How does a small helical protein grip a surface where greasy side chains sit beside charged ones? Covering nonpolar groups releases water favorably, but covering a charge or a backbone polar group is costly unless it finds a new partner. This is the problem posed by a mostly helical site on a zinc finger CHC2-type domain-containing protein from Gammaproteobacteria.

The target sequence is: MSRLSADVLKAALPASAYYRRELPTMPHTRHAGWVDGGLCPFHDDQHRGNFRVNLDTGAFCCFSCGAKGGDILAFHQRRHGLDFPETIRDLAERFLFNGGREDE

Our first lead is a 94-residue minibinder: SIERQIRTFSRLLVEQLEVGLGPAEKRRMIRRSFDQGMASPRRFARKVRSLIAYLARVEREKAARGEIDENDPNFRKQREARIAGEELQRLVRQ

Structure prediction before any mutation:
């Protein structure tokens, strides 16, 4: 996988925009960096406060189930069970080329 | 023309995705991107703003390091995409 493909996609899709769309239980915030991510999407989470995301880097961590990663590609890959090329394709299709349900 | 810039940017962006796509799949993605851009050029321009800024930054960083290769097809495509994207942003603000 070309490093340019991943960097291009992360540049086109800031982490804050990605998580605002993908985490419907995330509280609205104007903070940068690590924030409350709402209910963890990686287990049947009934308690807020366990899942954190970094709106600058895309990193994520759940203190309950241990799910973690360093950017939105890692999140998207784990969230949907995709390999890395599939992750790039799916992110491009959902967020770059499918604008009918975008918040812009 | 807005149409020209959307077509150029859509083609070049998809061509820069190295994810194992065959030619037919790339053509379908380019057409989808073009159709979305023509449906709402202002929304499309806003959606790709960060990417255009990224391309400009990469070009500036390469220039500062003396690493520009005018004969590299990938560099030329990325520069062309930046130019098309910036012109689109200018046109939709009118």
């Amino acid at each position: 996988m070309s490093r340019l493909s991943a960097d291009v996609l992360k540049a086109a899709l800031p982490a804050s925009a990605y998580y605002r769309r993908e985490l419907p239980t995330m509280p609205h915030t104007r903070h940068a960096g690590w924030v409350d991510g709402g209910l963890c999407p990686f287990h049947d989470d009934q308690h807020r406060g366990n899942f954190r995301v970094n709106l600058d880097t895309g990193a994520f961590c759940c203190f309950s189930c241990g799910a973690k990663g360093g950017d939105i590609l890692a999140f998207h890959q784990r969230r949907h069970g995709l390999d890395f090329p599939e992750t790039i394709r799916d992110l491009a299709e959902r967020f770059l080329f499918n604008g009918g349900r975008e918040d812009e | 023309s807005i149409e020209r810039q959307i077509r150029t940017f859509s083609r070049l962006l998809v061509e820069q995705l190295e994810v194992g796509l065959g030619p037919a799949e790339k053509r379908r993605m380019i057409r989808r991107s073009f159709d979305q851009g023509m449906a709402s050029p202002r929304r499309f321009a806003r959606k790709v703003r960060s990417l255009i800024a990224y391309l400009a930054r990469v070009e500036r960083e390469k220039a500062a390091r003396g690493e520009i290769d005018e004969n590299d097809p990938n560099f030329r495509k990325q520069r062309e995409a930046r130019i098309a994207g910036e012109e689109l942003q200018r046109l939709v603000r009118q």

Every structure and every verdict on binding here comes from computation, with no experiment behind it. Each mutant is built on the current lead, the best design so far, and compared with it. Target residues are always labeled as such; all others belong to the binder.

We begin with Y54->N + A56->P, both in helix 3. The starting design cannot be placed reliably on the target, so the contacts of its residues are unknown. Compared with the current lead, the pair produces looser predicted binding. The mutant's placement is also uncertain. Proline may disrupt the helix, but its effect cannot be separated from the loss of the aromatic ring.

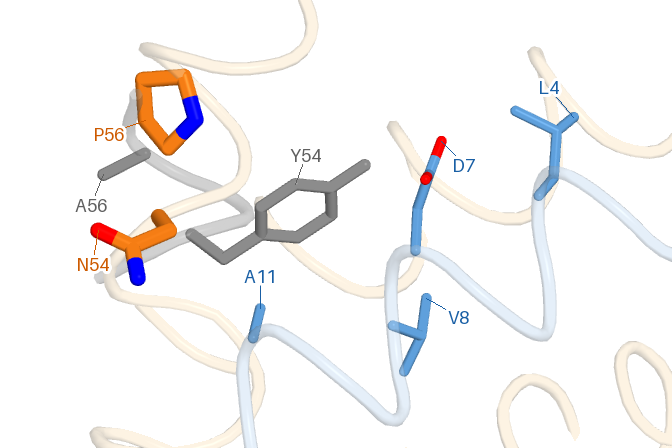
Y54->N + A56->P near target L4, D7, V8 and A11, with old side chains in gray, new ones in orange and target residues in blue. The close-ups each come from a single predicted structure, whose polar contacts are dashed; only those that persist from model to model count as bonds in the text.

S33->Y replaces a small helix 2 residue, its partners unknown, with a bulky ring. Judged against the current lead, this mutant's modelled hold is looser. No trustworthy arrangement emerges, so crowding is only a guess.

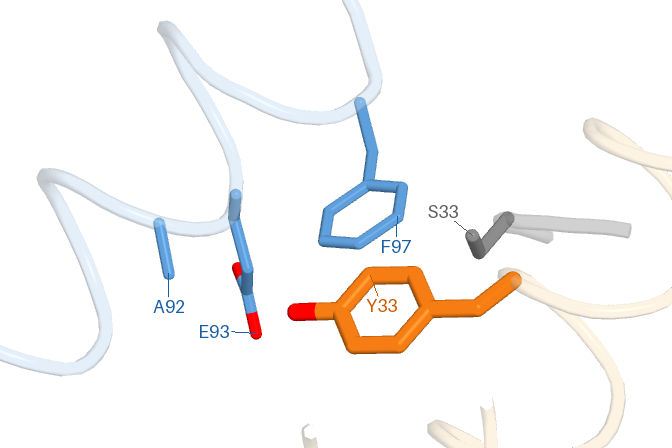
S33->Y with target A92, E93 and F97.

Y54->N now appears alone, again with no known contacts for the tyrosine. Under this substitution, predicted affinity goes down. No contacts are available to explain it, but trading this ring for a small amide is evidently unfavorable even without the proline.

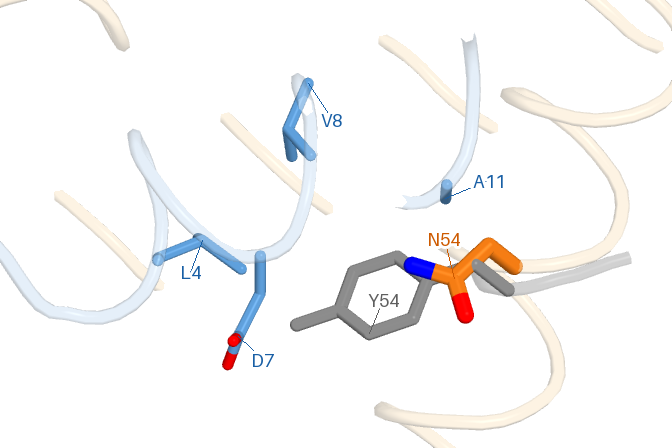
Y54->N with target L4, D7, V8 and A11.

G20->A adds a methyl group at a loop position whose partners are undefined. Computed recognition of the target is about the same, and the docking remains uncertain. Glycine's flexibility seems to matter little in this background, and the lead is kept.

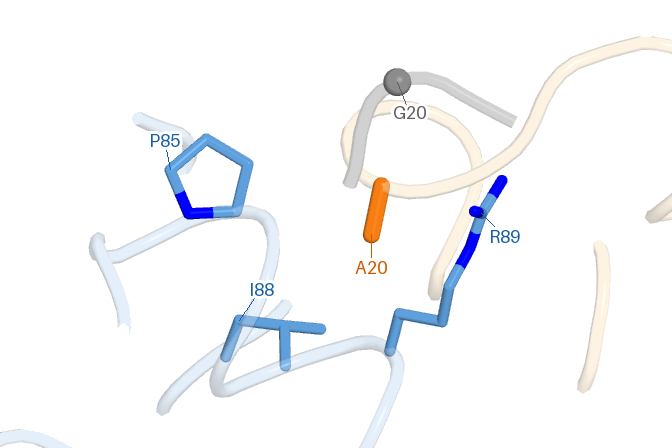
G20->A with target P85, I88 and R89, the old binder overlaid on the new pose.

V19->Q + R46->H makes a loop residue polar and removes most of a positive charge from helix 3; neither old residue has assignable contacts. The prediction suggests that this mutant binds less strongly than the current lead. With its position unresolved too, we cannot say which substitution is responsible.

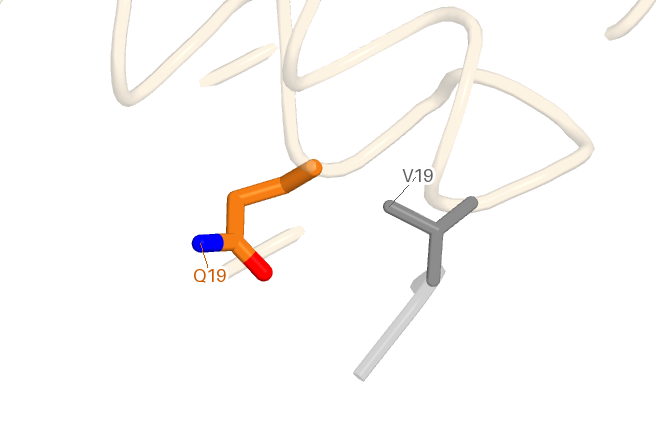
V19->Q, the old binder overlaid on the new pose, with no target residue near enough to draw.

M29->Y exchanges a flexible helix 2 methionine, of unknown contacts, for a phenol. Compared with the current lead, it produces tighter predicted binding. A defined interface now appears: Y29 lies against target E93 and F97 and hydrogen bonds to that glutamate. Tyrosine probably suits this boundary because it offers a ring to the nonpolar neighbor and a hydroxyl to the charged one. This mutant becomes the lead.

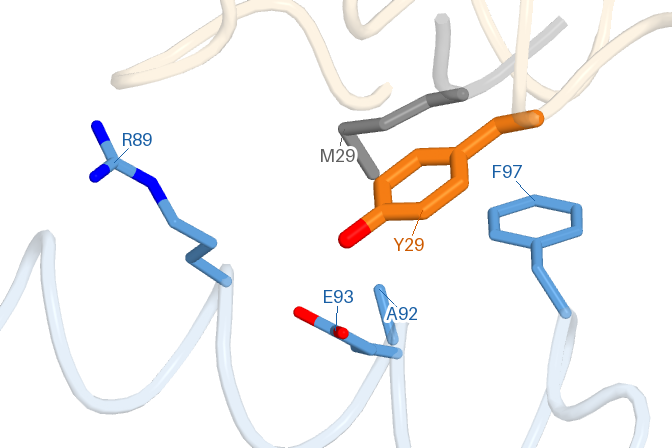
M29->Y with target R89, A92, E93 and F97.

V48->Y enlarges a helix 3 residue that makes no consistent contact with the target. Judged against the current lead, the modelled hold is far firmer. Y48 reaches target A12, while Y54 loses its contact with target D7. The longer side chain plausibly fills a space that valine cannot span. Y48 is carried forward alongside Y29.

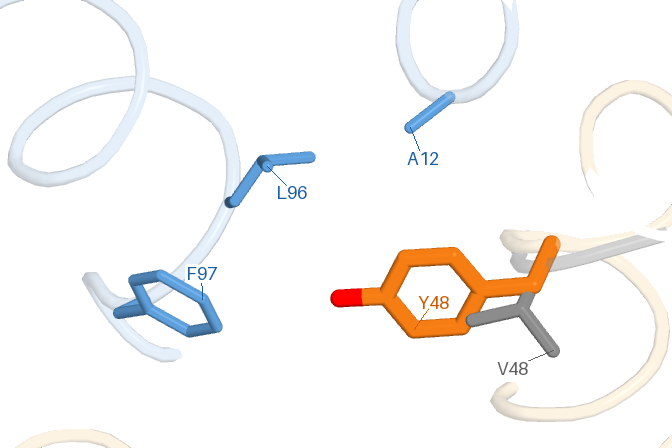
V48->Y with target A12, L96 and F97.

R43->K keeps the positive charge at a helix 3 position that only grazes target E104. Predicted affinity holds steady. The lysine forms a salt bridge with that glutamate, but an ion pair at the end of the target chain may gain little over contact with water. The lead retains R43.

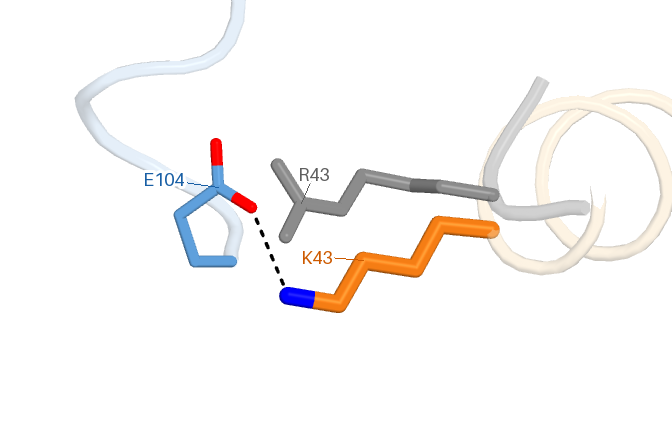
R43->K with target E104.

V14->L + Y48->F alters a helix 1 valine resting on target F97 and the tyrosine resting on target A12. Computed recognition is poorer. Both new residues keep those partners, yet L17 loses target F97 and V19 loses target I88. The larger leucine may displace its neighbors, or the tyrosine hydroxyl may matter; the pair does not distinguish these readings.

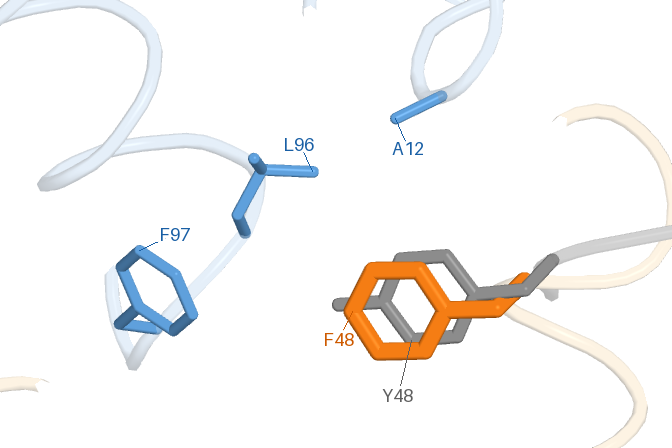
Y48->F with target A12, L96 and F97.

L13->V + Y48->S shortens two side chains, one in helix 1 touching target F97 and the other touching target A12. It seems from the model that this mutant binds less strongly than the current lead. V13 only brushes target V8, and S48 has no stable partner. L21 and E25 gain contact with target R89, but V19 leaves target I88, and hydrogen bonds from E18 to target S5 and from K47 to target L96 disappear. Together, the smaller residues probably leave gaps and let the binder shift.

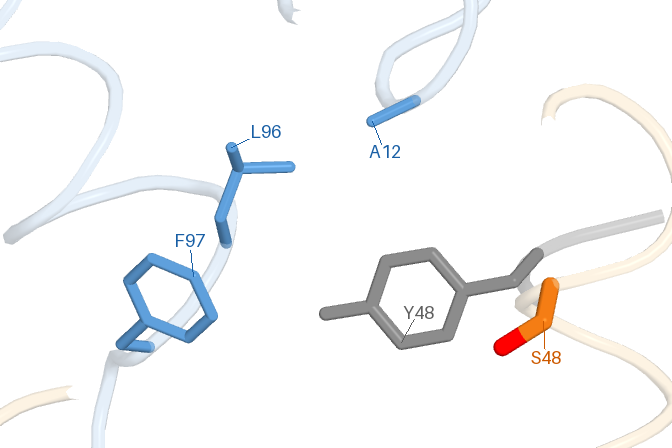
Y48->S with target A12, L96 and F97.

L51->A trims a helix 3 leucine that nestles among target V8, A11 and A12 and shares a backbone hydrogen bond with target A11. Compared with the current lead, it produces looser predicted binding. Alanine still touches both target alanines, but loses target V8 and the hydrogen bond. Elsewhere, Q16, E18 and S50 lose contacts, Q36 and Y54 gain others, and R32 approaches the like charge of target R101. Leucine's bulk likely helps seat the whole helix.

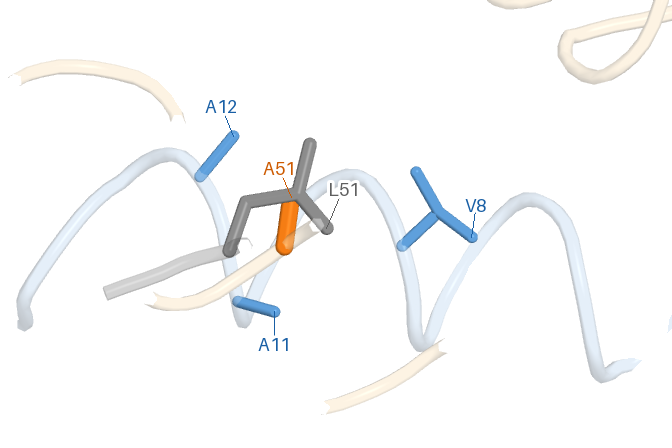
L51->A with target V8, A11 and A12.

Q16->L + E18->F changes polar residues in helix 1 and the following loop. Both make backbone hydrogen bonds to target S5, and Q16 also touches target V8. Judged against the current lead, the modelled hold is firmer. L16 keeps the glutamine's contacts and adds target L4, while F18 lies against target R89, A92 and F97. The L17 backbone now bonds to target S5, Y29 bonds to target R89, and N74 meets target L4, although V19 leaves target I88. Greater nonpolar burial is the likely benefit, but neither substitution can be credited alone. Both enter the lead.

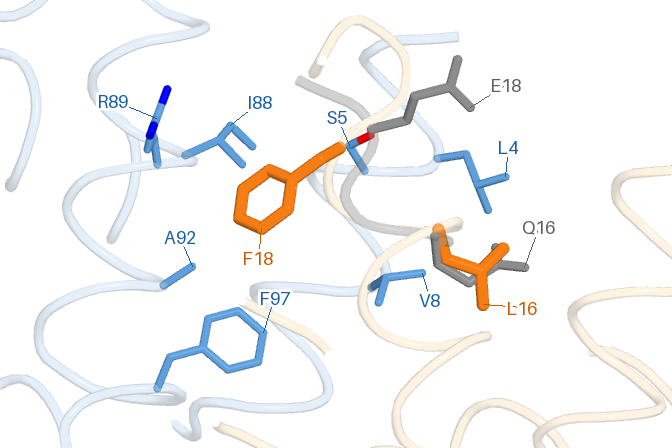
Q16->L + E18->F with target L4, S5, V8, R89, A92 and F97.

R43->K is tried in this new background, where the arginine touches target E102. Expected affinity stays level. Lysine contacts target E104 and forms a salt bridge with it, while Y29 loses its bond to target R89. Either cation appears acceptable beside this acidic tail, and R43 stays.

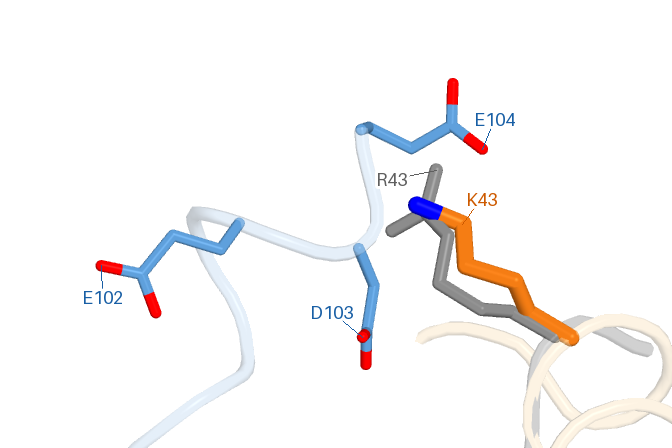
R43->K with target E102, D103 and E104.

R46->F puts an aromatic ring in place of a helix 3 arginine with no lasting target contact. Computed recognition is intact. Phenylalanine finds no regular partner either, which suggests that added hydrophobicity is of little use unless it meets the target. The lead is unchanged.

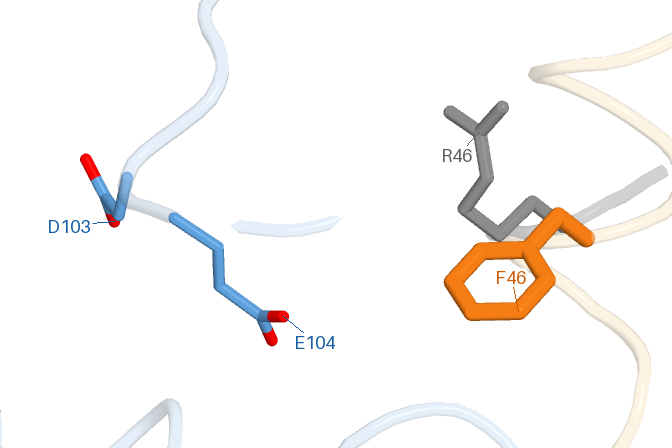
R46->F with target D103 and E104.

K47->R replaces a helix 3 lysine that leans on target L96, hydrogen bonds to its backbone and pairs with target E102. The mutant seems, by prediction, to bind about as strongly as the current lead. Arginine gives up the packing but preserves the hydrogen bond and salt bridge, which are probably what matter here. K47 is retained.

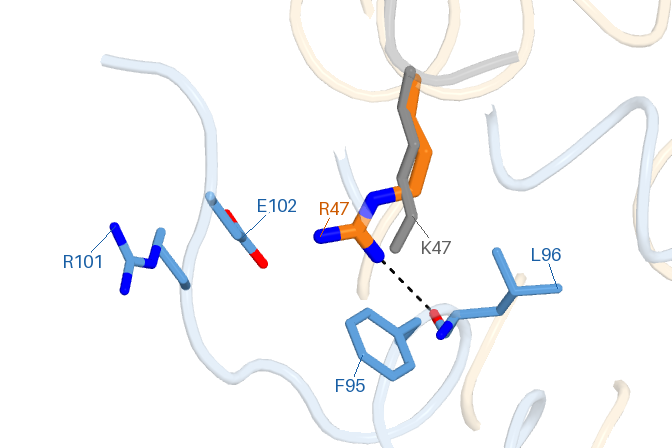
K47->R with target F95, L96, R101 and E102.

Y29->R replaces the tyrosine that hydrogen bonds to target R89 and E93 and lies against target E93 and F97. Compared with the current lead, it produces looser predicted binding. Arginine forms a salt bridge with target E93 and still touches target F97, but E25 loses its salt bridge to target R89, and R32 its bond to the backbone of target F97. An extra cation near R32 and target R89 may upset the surrounding network by more than the new ion pair repays.

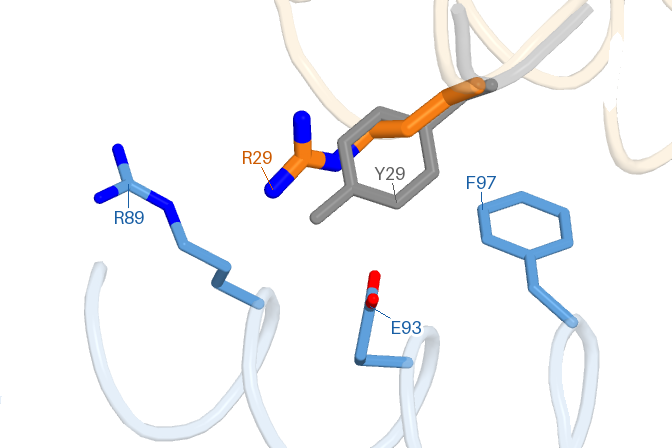
Y29->R with target R89, E93 and F97.

S33->E + Y48->F changes a serine that now touches target F97 and the tyrosine at target A12. Judged against the current lead, the modelled hold is far looser. E33 still meets target F97, F48 touches target L96 instead of target A12, and Y29 loses its bond to target R89. Pressing a carboxylate against a nonpolar ring is probably costly, and limited room would also fit the earlier S33->Y result. However, Y48->F is never tested alone, so its share remains open.

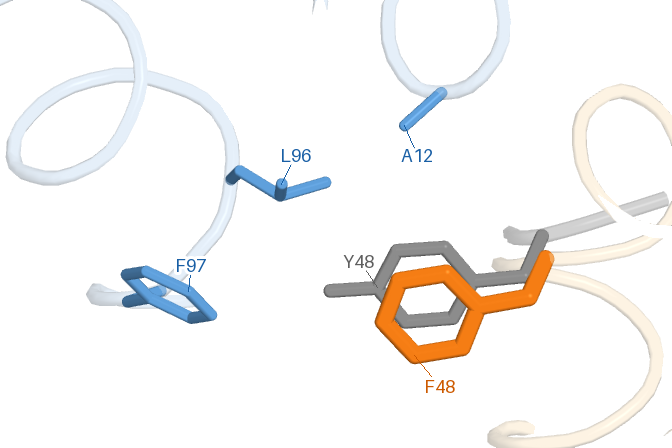
Y48->F with target A12, L96 and F97.

The best design overall carries Q16->L + E18->F + M29->Y + V48->Y. Its interface is modelled with confidence, and its predicted binding is far better than that of the start.

Its sequence is: SIERQIRTFSRLLVELLFVGLGPAEKRRYIRRSFDQGMASPRRFARKYRSLIAYLARVEREKAARGEIDENDPNFRKQREARIAGEELQRLVRQ

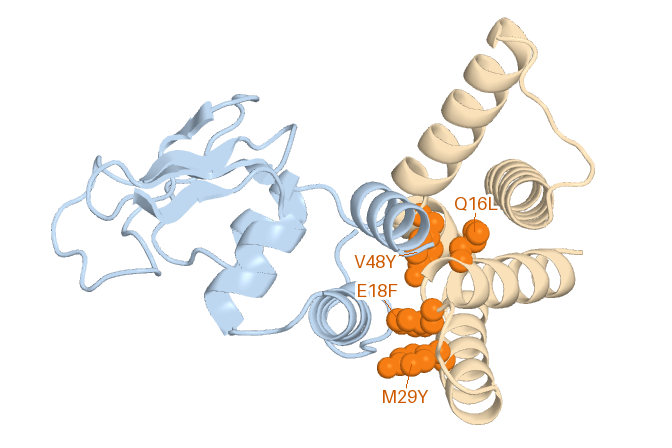
The final complex, with the target in pale blue, the binder in pale orange and side chains that differ from the start as orange spheres.

What does this target want? The predictions favor nonpolar cover over two patches. Around target F97, that comes from L13, V14, L17, F18 and Y29, with tyrosine preferred to methionine or arginine at 29, probably because it combines a ring with hydrogen bonding. Along target L4, V8, A11 and A12, they favor leucine at 51 and tyrosine at 48, where a single substitution gives a large gain. Leucine at 16 and phenylalanine at 18 are supported as a pair, and tyrosine outranks asparagine at 54 in the starting background.

At the polar rim, the models pair E25 with target R89 and R32 with target E93, and accept either lysine or arginine at 43 and 47. They disfavor shrinking L51 and putting arginine at 29. With less certainty, they also argue against bulk or negative charge at 33, proline in helix 3, and replacing Y48. Above all, the predictions favor side chains large enough to reach the nonpolar surface while leaving the neighboring hydrogen bonds in place.